# A nanobody against the glycine loop of a nucleoid-associated protein

The most distinctive residue of this site is a glycine, the middle one of three in a row. With no side chains along that stretch, the target exposes its backbone there, and a binder can approach closely and hydrogen-bond to it. The target is the nucleoid-associated protein H7X95_02860 from Myxococcia, and the binder is a nanobody of 124 residues. Everything said here about structure and binding was computed; none of it was measured in a laboratory.

Target sequence: MEDPGDSRSLRDLVQTAQRIQSEVARIKDELSSKTAEGESGGGLVRCVVSGTGEVLEVCIDPTFPTFGPLENTANRKMLEDLIVGAVNVALARAQELAKQEISQVTGGLPMPPGMFGA

Starting nanobody: QVKLEESGGGLVQAGGSLRLSCAASERLSSNVAVAWFRQAPGAEREFVAVISWSDGSTYYADSVKGRFTISRDNAKVTVYLQMNNLKREDTAVYFCAVFEHRYSRGTYESKVYWGQGTQVTVSS

Here is the predicted structure of the unmutated complex.
Amino acid sequence: MEDPGDSRSLRDLVQTAQRIQSEVARIKDELSSKTAEGESGGGLVRCVVSGTGEVLEVCIDPTFPTFGPLENTANRKMLEDLIVGAVNVALARAQELAKQEISQVTGGLPMPPGMFGA
Amino acid sequence: QVKLEESGGGLVQAGGSLRLSCAASERLSSNVAVAWFRQAPGAEREFVAVISWSDGSTYYADSVKGRFTISRDNAKVTVYLQMNNLKREDTAVYFCAVFEHRYSRGTYESKVYWGQGTQVTVSS
Repeated sequence: MEDPGDSRSLRDLVQTAQRIQSEVARIKDELSSKTAEGESGGGLVRCVVSGTGEVLEVCIDPTFPTFGPLENTANRKMLEDLIVGAVNVALARAQELAKQEISQVTGGLPMPPGMFGA
Repeated sequence: QVKLEESGGGLVQAGGSLRLSCAASERLSSNVAVAWFRQAPGAEREFVAVISWSDGSTYYADSVKGRFTISRDNAKVTVYLQMNNLKREDTAVYFCAVFEHRYSRGTYESKVYWGQGTQVTVSS
């Protein structure tokens, strides 16, 4: 146990923890206005998500019909796979963005699992 | 502007193999897909295979799945189509195409650049 007469050292630790928690809460609120993107098929499908992982936009390239009509099962499955791929890339990048922003505030200390919830 | 040059076509007996090449005149951005299409006499141009330049993922038309393989060589800026177990139905002019995509502030532009084509003829 630290020196019981050194209340300034304990007070400084508590103030640092409170500052970090406040900054993390602020960053979580701000992440909703930031975006991350994912592409698949060399850009045939693009997805935009928020920093909190909300899917905001899925764009299918207007040249996609060049591959044939969606009544063809293979073409439809290709488009579906491309959408899944773009979304997953975008979500992974949003997760990286969130980790980088929080790491800057915590001084590189890792976030406990589930701090952003689910 | 990207220019594409196909090569490797020719006459082959059914069951044989050919390897097509598509060389690009300049380096490709990561936001491109490169595809092979084919057009038989009297038919519409149809999709064969596509590869994403950035991650190498591939997709195939059902008619060629398991027989054709699309691949790339980044250093040579070249895409290949390995065609095995060729059938008479594979006879066509094969075209290389680059799908280039740009997105900026809600404006979306895309272009398709086509090669001149290379003839593949499969005899019985």

Residues are numbered sequentially along each chain, not by an antibody scheme. The three glycines are Gly41, Gly42 and Gly43 of the target. Around them lie the acidic Asp61, the basic Arg46, and a greasy surface built from Leu44, Phe67, Met78 and Leu82. In the starting model, the binder's CDR1, CDR2 and CDR3 loops all reached this region, helped by framework residues such as Phe37 and Phe47. Each variant below was made from the best design so far, called the incumbent.

## The CDR2 tyrosine beside the Met78 helix

The first variant carried Y59R, near the end of the binder's CDR2. Its predicted strength of binding shrank greatly. In the incumbent, Tyr59 packed on the target's Met78, Asp81 and Leu82, a mostly greasy patch with one acid in it. No reliable arrangement was predicted for Arg59, so its contacts cannot be read. The likely reason is the loss of the aromatic ring, which a flexible charged chain does not replace, even with Asp81 close by. Tyr59 was kept.

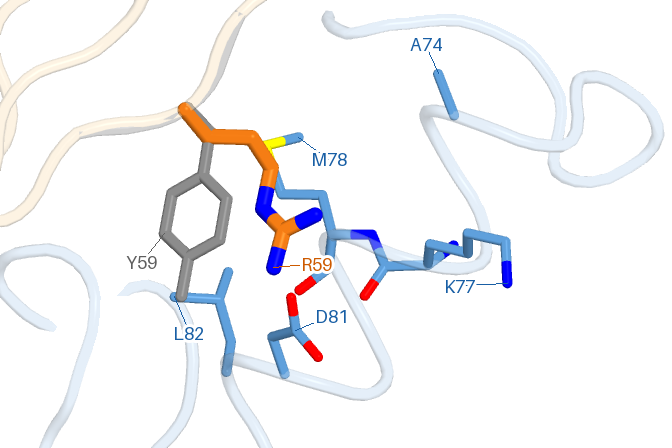
Close-up of Y59R beside the target's Ala74, Lys77, Met78, Asp81 and Leu82, with the old side chain in gray, the new one in orange and the target's residues in blue. The close-ups each come from a single predicted structure, whose polar contacts are dashed; the text counts only contacts that most of the models share.

Next came Y59L, at the same place. Once this mutation was considered, binding was expected to decrease greatly relative to the incumbent. Leucine is greasy, as Met78 and Leu82 are, but it lacks both the ring and the hydroxyl of tyrosine. The model again gave no dependable placement for the new side chain. The loss of the ring may explain this result too, and the starting design remained the incumbent.

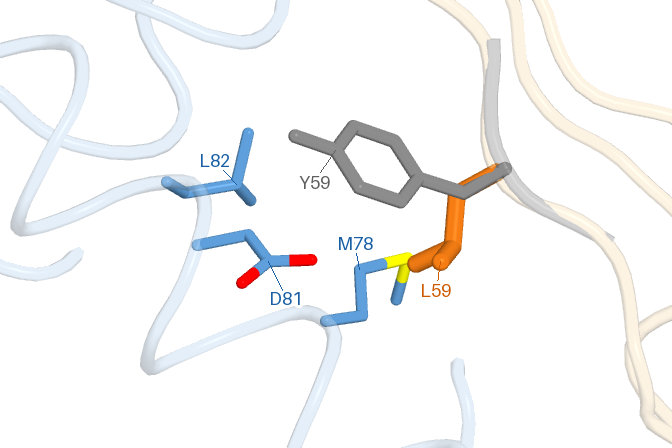
Close-up of Y59L, showing the target's Met78, Asp81 and Leu82.

## CDR3 and CDR1 around the glycines

F99W changed a residue in CDR3, the binder's longest loop. The mutation was predicted to impair binding, and by a wide margin. Phe99 had packed on the target's Thr63, Thr66 and Phe67. Tryptophan is also aromatic and greasy, but bulkier, and a plausible inference is that the space around Phe99 did not suit the extra size. The predicted pose was too uncertain to show where the larger ring would go. Phenylalanine stayed.

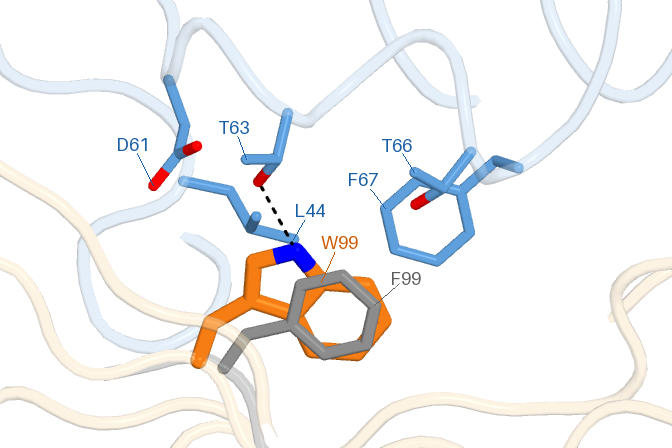
Close-up of F99W with the target's Leu44, Asp61, Thr63, Thr66 and Phe67.

V32E placed an acid in CDR1, opposite the glycines. The variant was predicted to associate with the target much less readily than the incumbent. Val32 had touched Gly42 through a hydrogen bond between the two backbones, which in principle does not depend on the side chain. The listed contacts therefore do not explain the loss. The new negative charge may have been unwelcome there, but without a trustworthy pose that is only a guess. Val32 was retained.

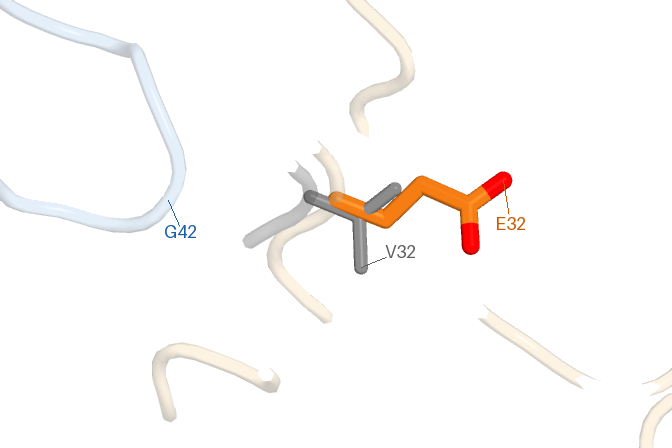
Close-up of V32E near the target's Gly42.

Y103S trimmed a large aromatic residue in CDR3 to a small polar one. With this mutation introduced, the prediction was for much looser binding. Tyr103 had made only slight contact with the target's Arg46, so little at the interface accounts for so large an effect. Serine gave no confidently modelled contacts to compare. The tyrosine may matter for the shape of the loop, though the contacts cannot show it. It was left in place.

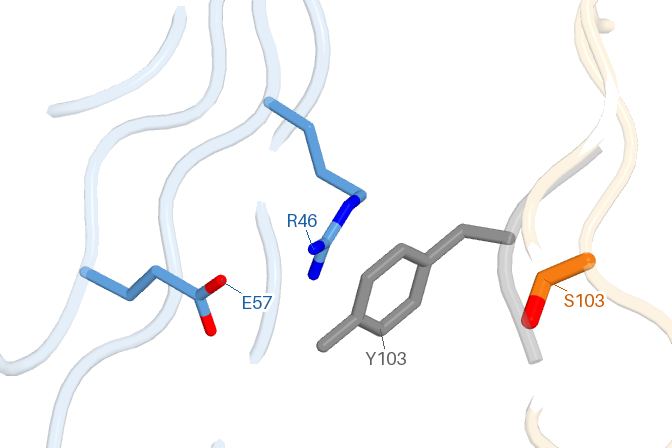
Close-up of Y103S with the target's Arg46 and Glu57.

N31T exchanged one small polar residue of CDR1 for another. Its predicted strength of binding shrank greatly. Asn31 had sat at the margin of the interface, in light contact with the target's Glu39 and Gly42. Threonine is branched and lacks the amide group, but nothing in those light contacts explains a loss of this size, and the variant's own pose was too doubtful to help. The incumbent was unchanged, with Asn31 in place.

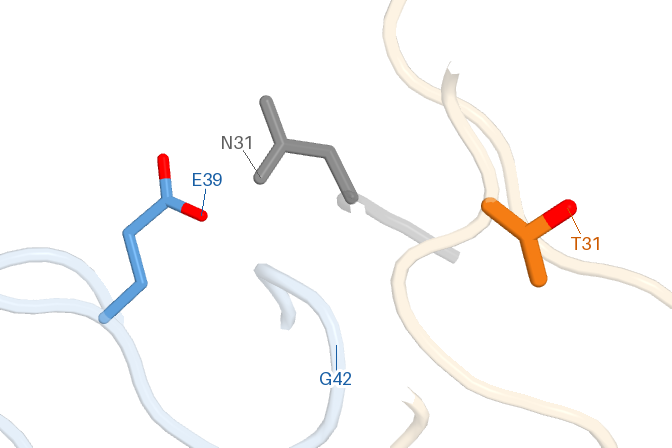
Close-up of N31T with the target's Glu39 and Gly42.

## CDR2 and CDR3 on either side of the glycines

Y59K returned to the CDR2 tyrosine with a different basic residue. Once it was considered, binding was expected to decrease greatly relative to the incumbent. Lysine offers a positive charge that could in principle attract the target's Asp81, but the target's own Lys77 is also nearby, and the ring that had packed on Met78, Asp81 and Leu82 is gone. That loss is again the simplest inference, although no firm pose was available to test it. Tyr59 stayed.

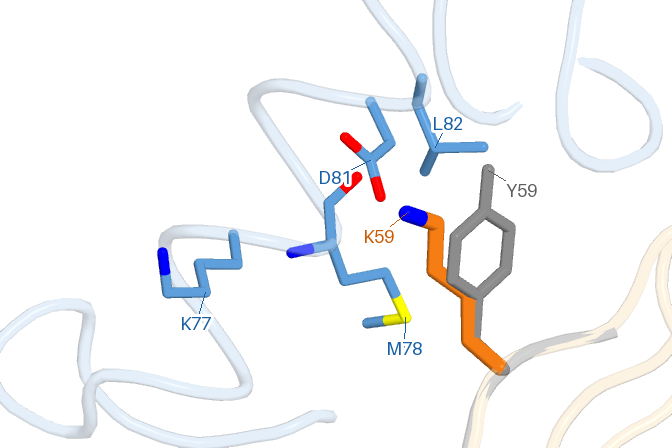
Close-up of Y59K with the target's Lys77, Met78, Asp81 and Leu82.

S52N enlarged a small CDR2 residue that faces the glycines. The mutation was predicted to impair binding severely. Ser52 had packed on the target's Gly41, and its side chain had hydrogen-bonded to the backbone of Gly42. Asparagine can also form hydrogen bonds, so polarity alone does not account for the result. Its greater size may have been the problem in such a close contact, but the model did not place it with confidence. Serine was kept.

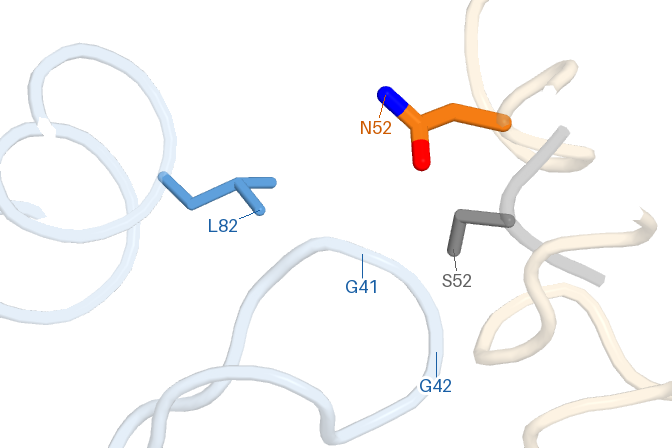
Close-up of S52N with the target's Gly41, Gly42 and Leu82.

F99V took the CDR3 phenylalanine down in size. The variant was predicted to associate much less readily than the incumbent. Valine is still greasy, but it is probably too small to cover what Phe99 had covered on the target's Thr63, Thr66 and Phe67, and it has no ring. A loss of packing is the likely reason, though the valine's own contacts could not be modelled reliably. Phe99 remained.

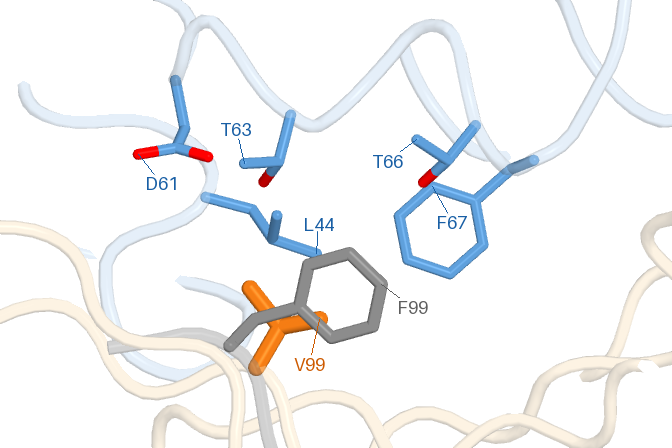
Close-up of F99V with the target's Leu44, Asp61, Thr63, Thr66 and Phe67.

H101F replaced a polar ring in CDR3 with a purely greasy one. With it introduced, much looser binding was predicted. The side chain of His101 had hydrogen-bonded to the backbone of the target's Gly42 and to Asp61, while packing on Gly43, Leu44 and Asp61. Phenylalanine keeps an aromatic ring but cannot make either hydrogen bond, which probably explains the drop. Its predicted position was not dependable, and histidine was retained.

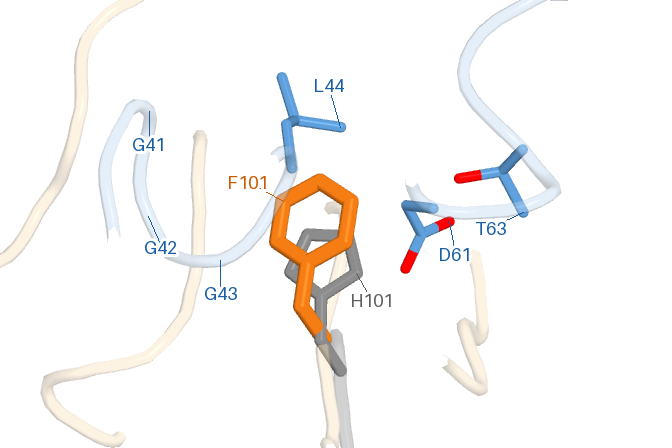
Close-up of H101F with the target's Gly41, Gly42, Gly43, Leu44, Asp61 and Thr63.

Y59I put a branched greasy residue at the CDR2 position. Its predicted strength of binding shrank greatly. Like leucine, isoleucine could suit Met78 and Leu82 in character, but it has no aromatic ring to pack against them and Asp81. The absence of that ring is shared by all the replacements tried here so far, two charged and two greasy, and is consistent with every result. As with the others, the pose was unreliable. Tyrosine stayed.

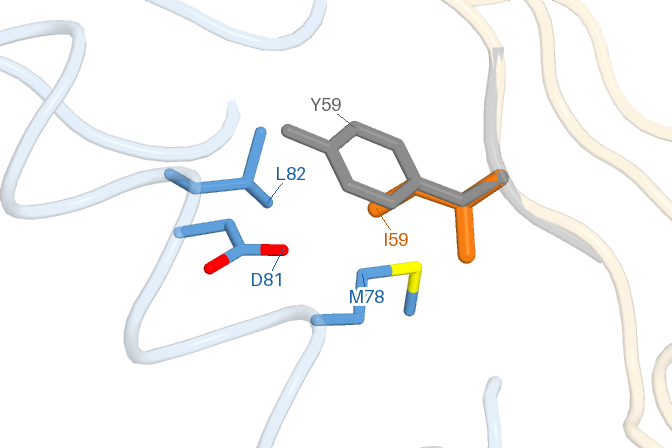
Close-up of Y59I with the target's Met78, Asp81 and Leu82.

S52H tried a larger, ring-bearing polar residue opposite the glycines. Once it was considered, binding was expected to decrease greatly relative to the incumbent. The small serine had packed on the target's Gly41 and bonded to the backbone of Gly42. Histidine can hydrogen-bond too, but it is much bulkier, so size is again the likelier obstacle, as it was for asparagine. No settled pose emerged to confirm it. Ser52 was carried on.

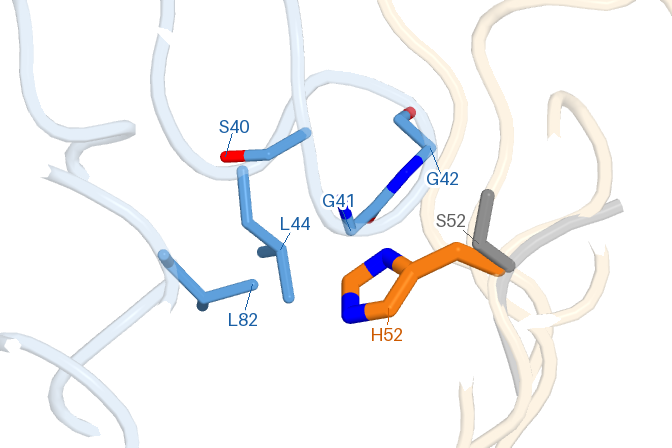
Close-up of S52H with the target's Ser40, Gly41, Gly42, Leu44 and Leu82.

## The acidic side of the site, around Asp61

Y108R exchanged an aromatic CDR3 residue for a basic one. The mutation was predicted to bind more strongly than the incumbent. Tyr108 had hydrogen-bonded to the backbone of the target's Gly43 and to Asp61, and had packed on Asp61 and Pro62. Arg108 kept a hydrogen bond to the Gly43 backbone and formed salt bridges with Glu39 and Asp61. It also came close to the target's Arg46, a like charge and a probable cost. The likely source of the gain is the pairing of a positive charge with two acids. Y108R was adopted, and this design became the incumbent.

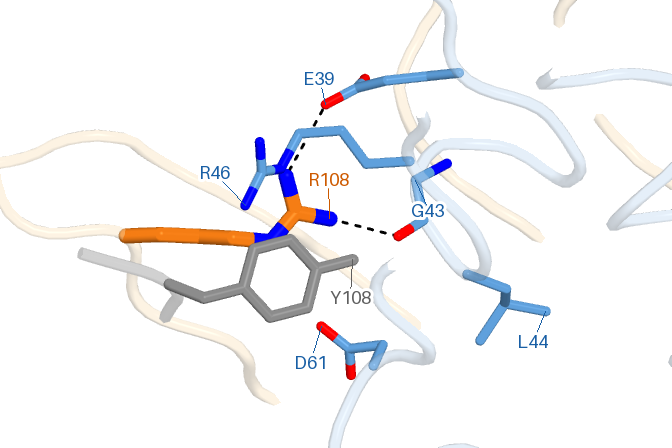
Close-up of Y108R with the target's Glu39, Gly43, Leu44, Arg46 and Asp61.

S110I was then made on the Arg108 design, two residues further along CDR3. The variant was predicted to associate much less readily than the incumbent. Ser110 had hydrogen-bonded to the target's Asp61. Isoleucine is greasy and cannot make that bond, and it would set a nonpolar side chain beside an acid, which is the probable reason for the loss. Its actual placement was uncertain. Serine remained.

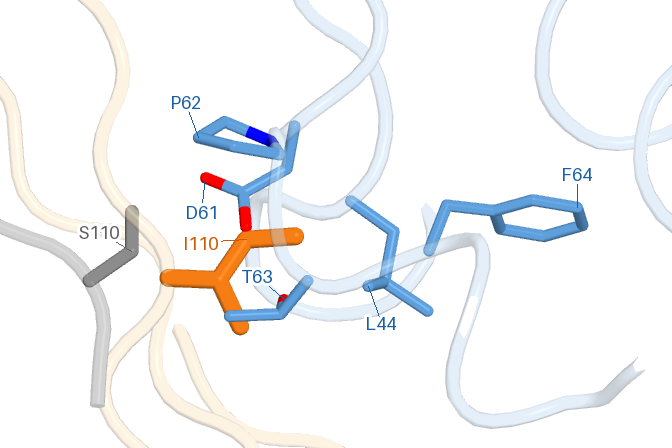
Close-up of S110I with the target's Leu44, Asp61, Pro62, Thr63 and Phe64.

## CDR1 between the glycines and Phe67

V32T revisited the CDR1 valine with a neutral residue of similar size. With it introduced, the prediction was for steady binding, about level with the incumbent. Val32 now only grazed the target's Gly41 and Gly42. Thr32 showed a hydrogen bond between its backbone and that of Gly42, but the bond from the binder's His101 to the Gly42 backbone disappeared. The gain and the loss may have offset each other. With no predicted advantage, V32T was not carried forward.

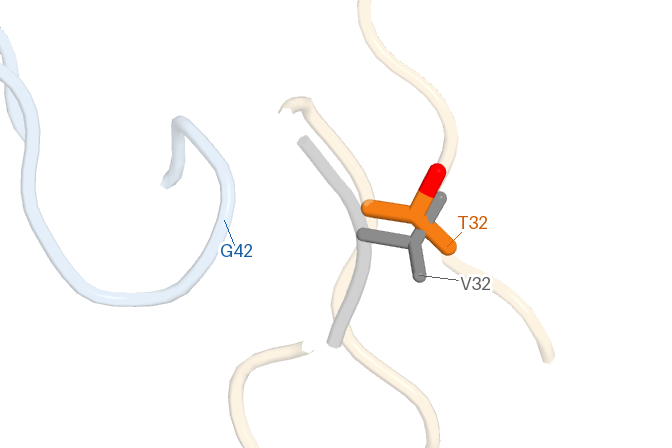
Close-up of V32T near the target's Gly42.

A35Y put a large aromatic residue where CDR1 had a small alanine. Once it was considered, binding was expected to increase relative to the incumbent. Ala35 had made only slight contact with the target's Phe67. Tyr35 packed on Gly41, Leu44, Phe67 and Met78, and its side chain hydrogen-bonded to the backbone of Gly41. The whole pose shifted as well. The binder's Ala33 gained packing on Gly41, Phe37 on Met78 and Glu44 on Pro69, while Phe37 lost Thr66, and both Phe47 and Val50 lost Phe67. The added aromatic surface is the likely source of the gain, though the shift makes its share hard to separate. A35Y was kept alongside Y108R.

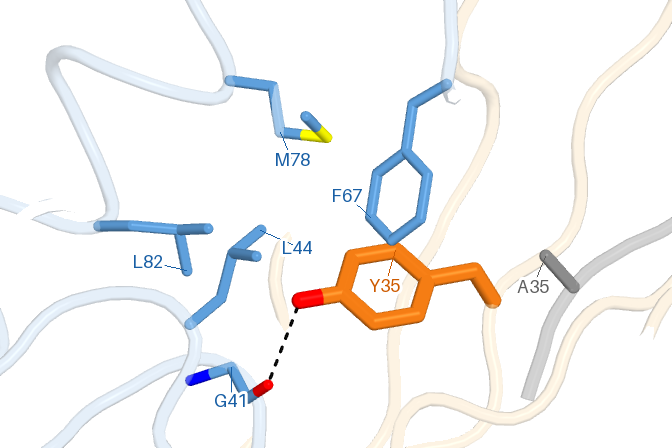
Close-up of A35Y with the target's Gly41, Leu44, Phe67, Met78 and Leu82.

## Position 108 in the shifted pose

R108Q replaced the CDR3 arginine with a neutral polar residue. The mutation was predicted to impair binding severely. In the incumbent, Arg108 hydrogen-bonded to the backbone of the target's Gly43 and held a salt bridge with Asp61, still with Arg46 close by. Glutamine would relieve the crowding of like charges and can hydrogen-bond, but it cannot form a salt bridge. Losing that charge pairing is the likely reason, although the glutamine's pose was not confidently predicted. Arg108 was retained.

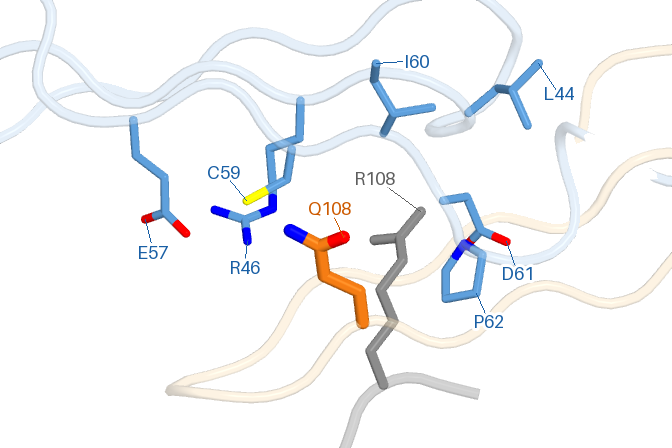
Close-up of R108Q with the target's Leu44, Arg46, Glu57, Cys59, Ile60, Asp61 and Pro62.

The best design overall was therefore the starting nanobody with Y108R + A35Y. It was predicted to bind far more strongly than the start, through an interface modelled with moderate confidence.

Final nanobody: QVKLEESGGGLVQAGGSLRLSCAASERLSSNVAVYWFRQAPGAEREFVAVISWSDGSTYYADSVKGRFTISRDNAKVTVYLQMNNLKREDTAVYFCAVFEHRYSRGTRESKVYWGQGTQVTVSS

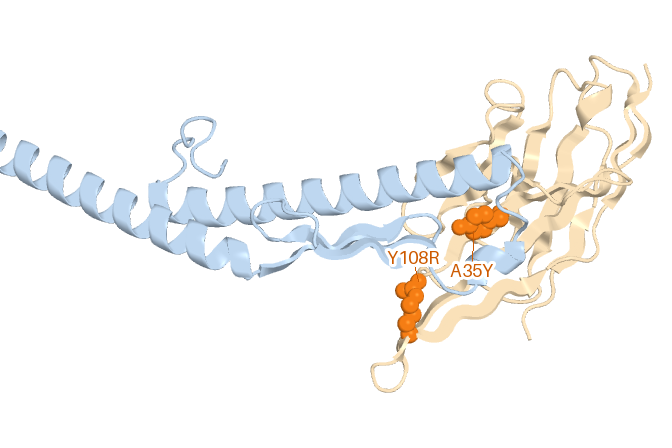
The whole final complex, with the target in pale blue, the binder in pale orange, and the side chains that differ from the start, at positions 35 and 108, as orange spheres.

## What this target wants from a binder

The predictions favor a binder that treats the site as three neighboring surfaces. Against the glycines, they favor small or precisely polar side chains: serine at position 52, where both larger residues fared badly, and histidine at 101, where a greasy ring did. At position 32, valine and threonine were predicted to be about equivalent and glutamate much worse, so a neutral residue looks safer there.

On the greasy surface, they favor aromatic rings of the right size. Tyrosine at 59 outranked arginine, lysine, leucine and isoleucine. Phenylalanine at 99 outranked both a larger and a smaller residue. Tyrosine at 35 was favored over alanine, reaching Leu44, Phe67 and Met78, but the pose moved with it, so its own contacts may not be the whole story.

Beside Asp61, they favor partners for an acid: arginine at 108, which outranked tyrosine in one setting and glutamine in another, and serine rather than isoleucine at 110. The nearby Arg46 is a reason for care in adding more positive charge.

Asn31 and Tyr103 are best left alone for now, since changing either was costly in the predictions for reasons the contacts do not reveal. Framework residues, including Phe37, Arg45 and Phe47, also touch the target in the final model, but none was varied, so their importance remains untested.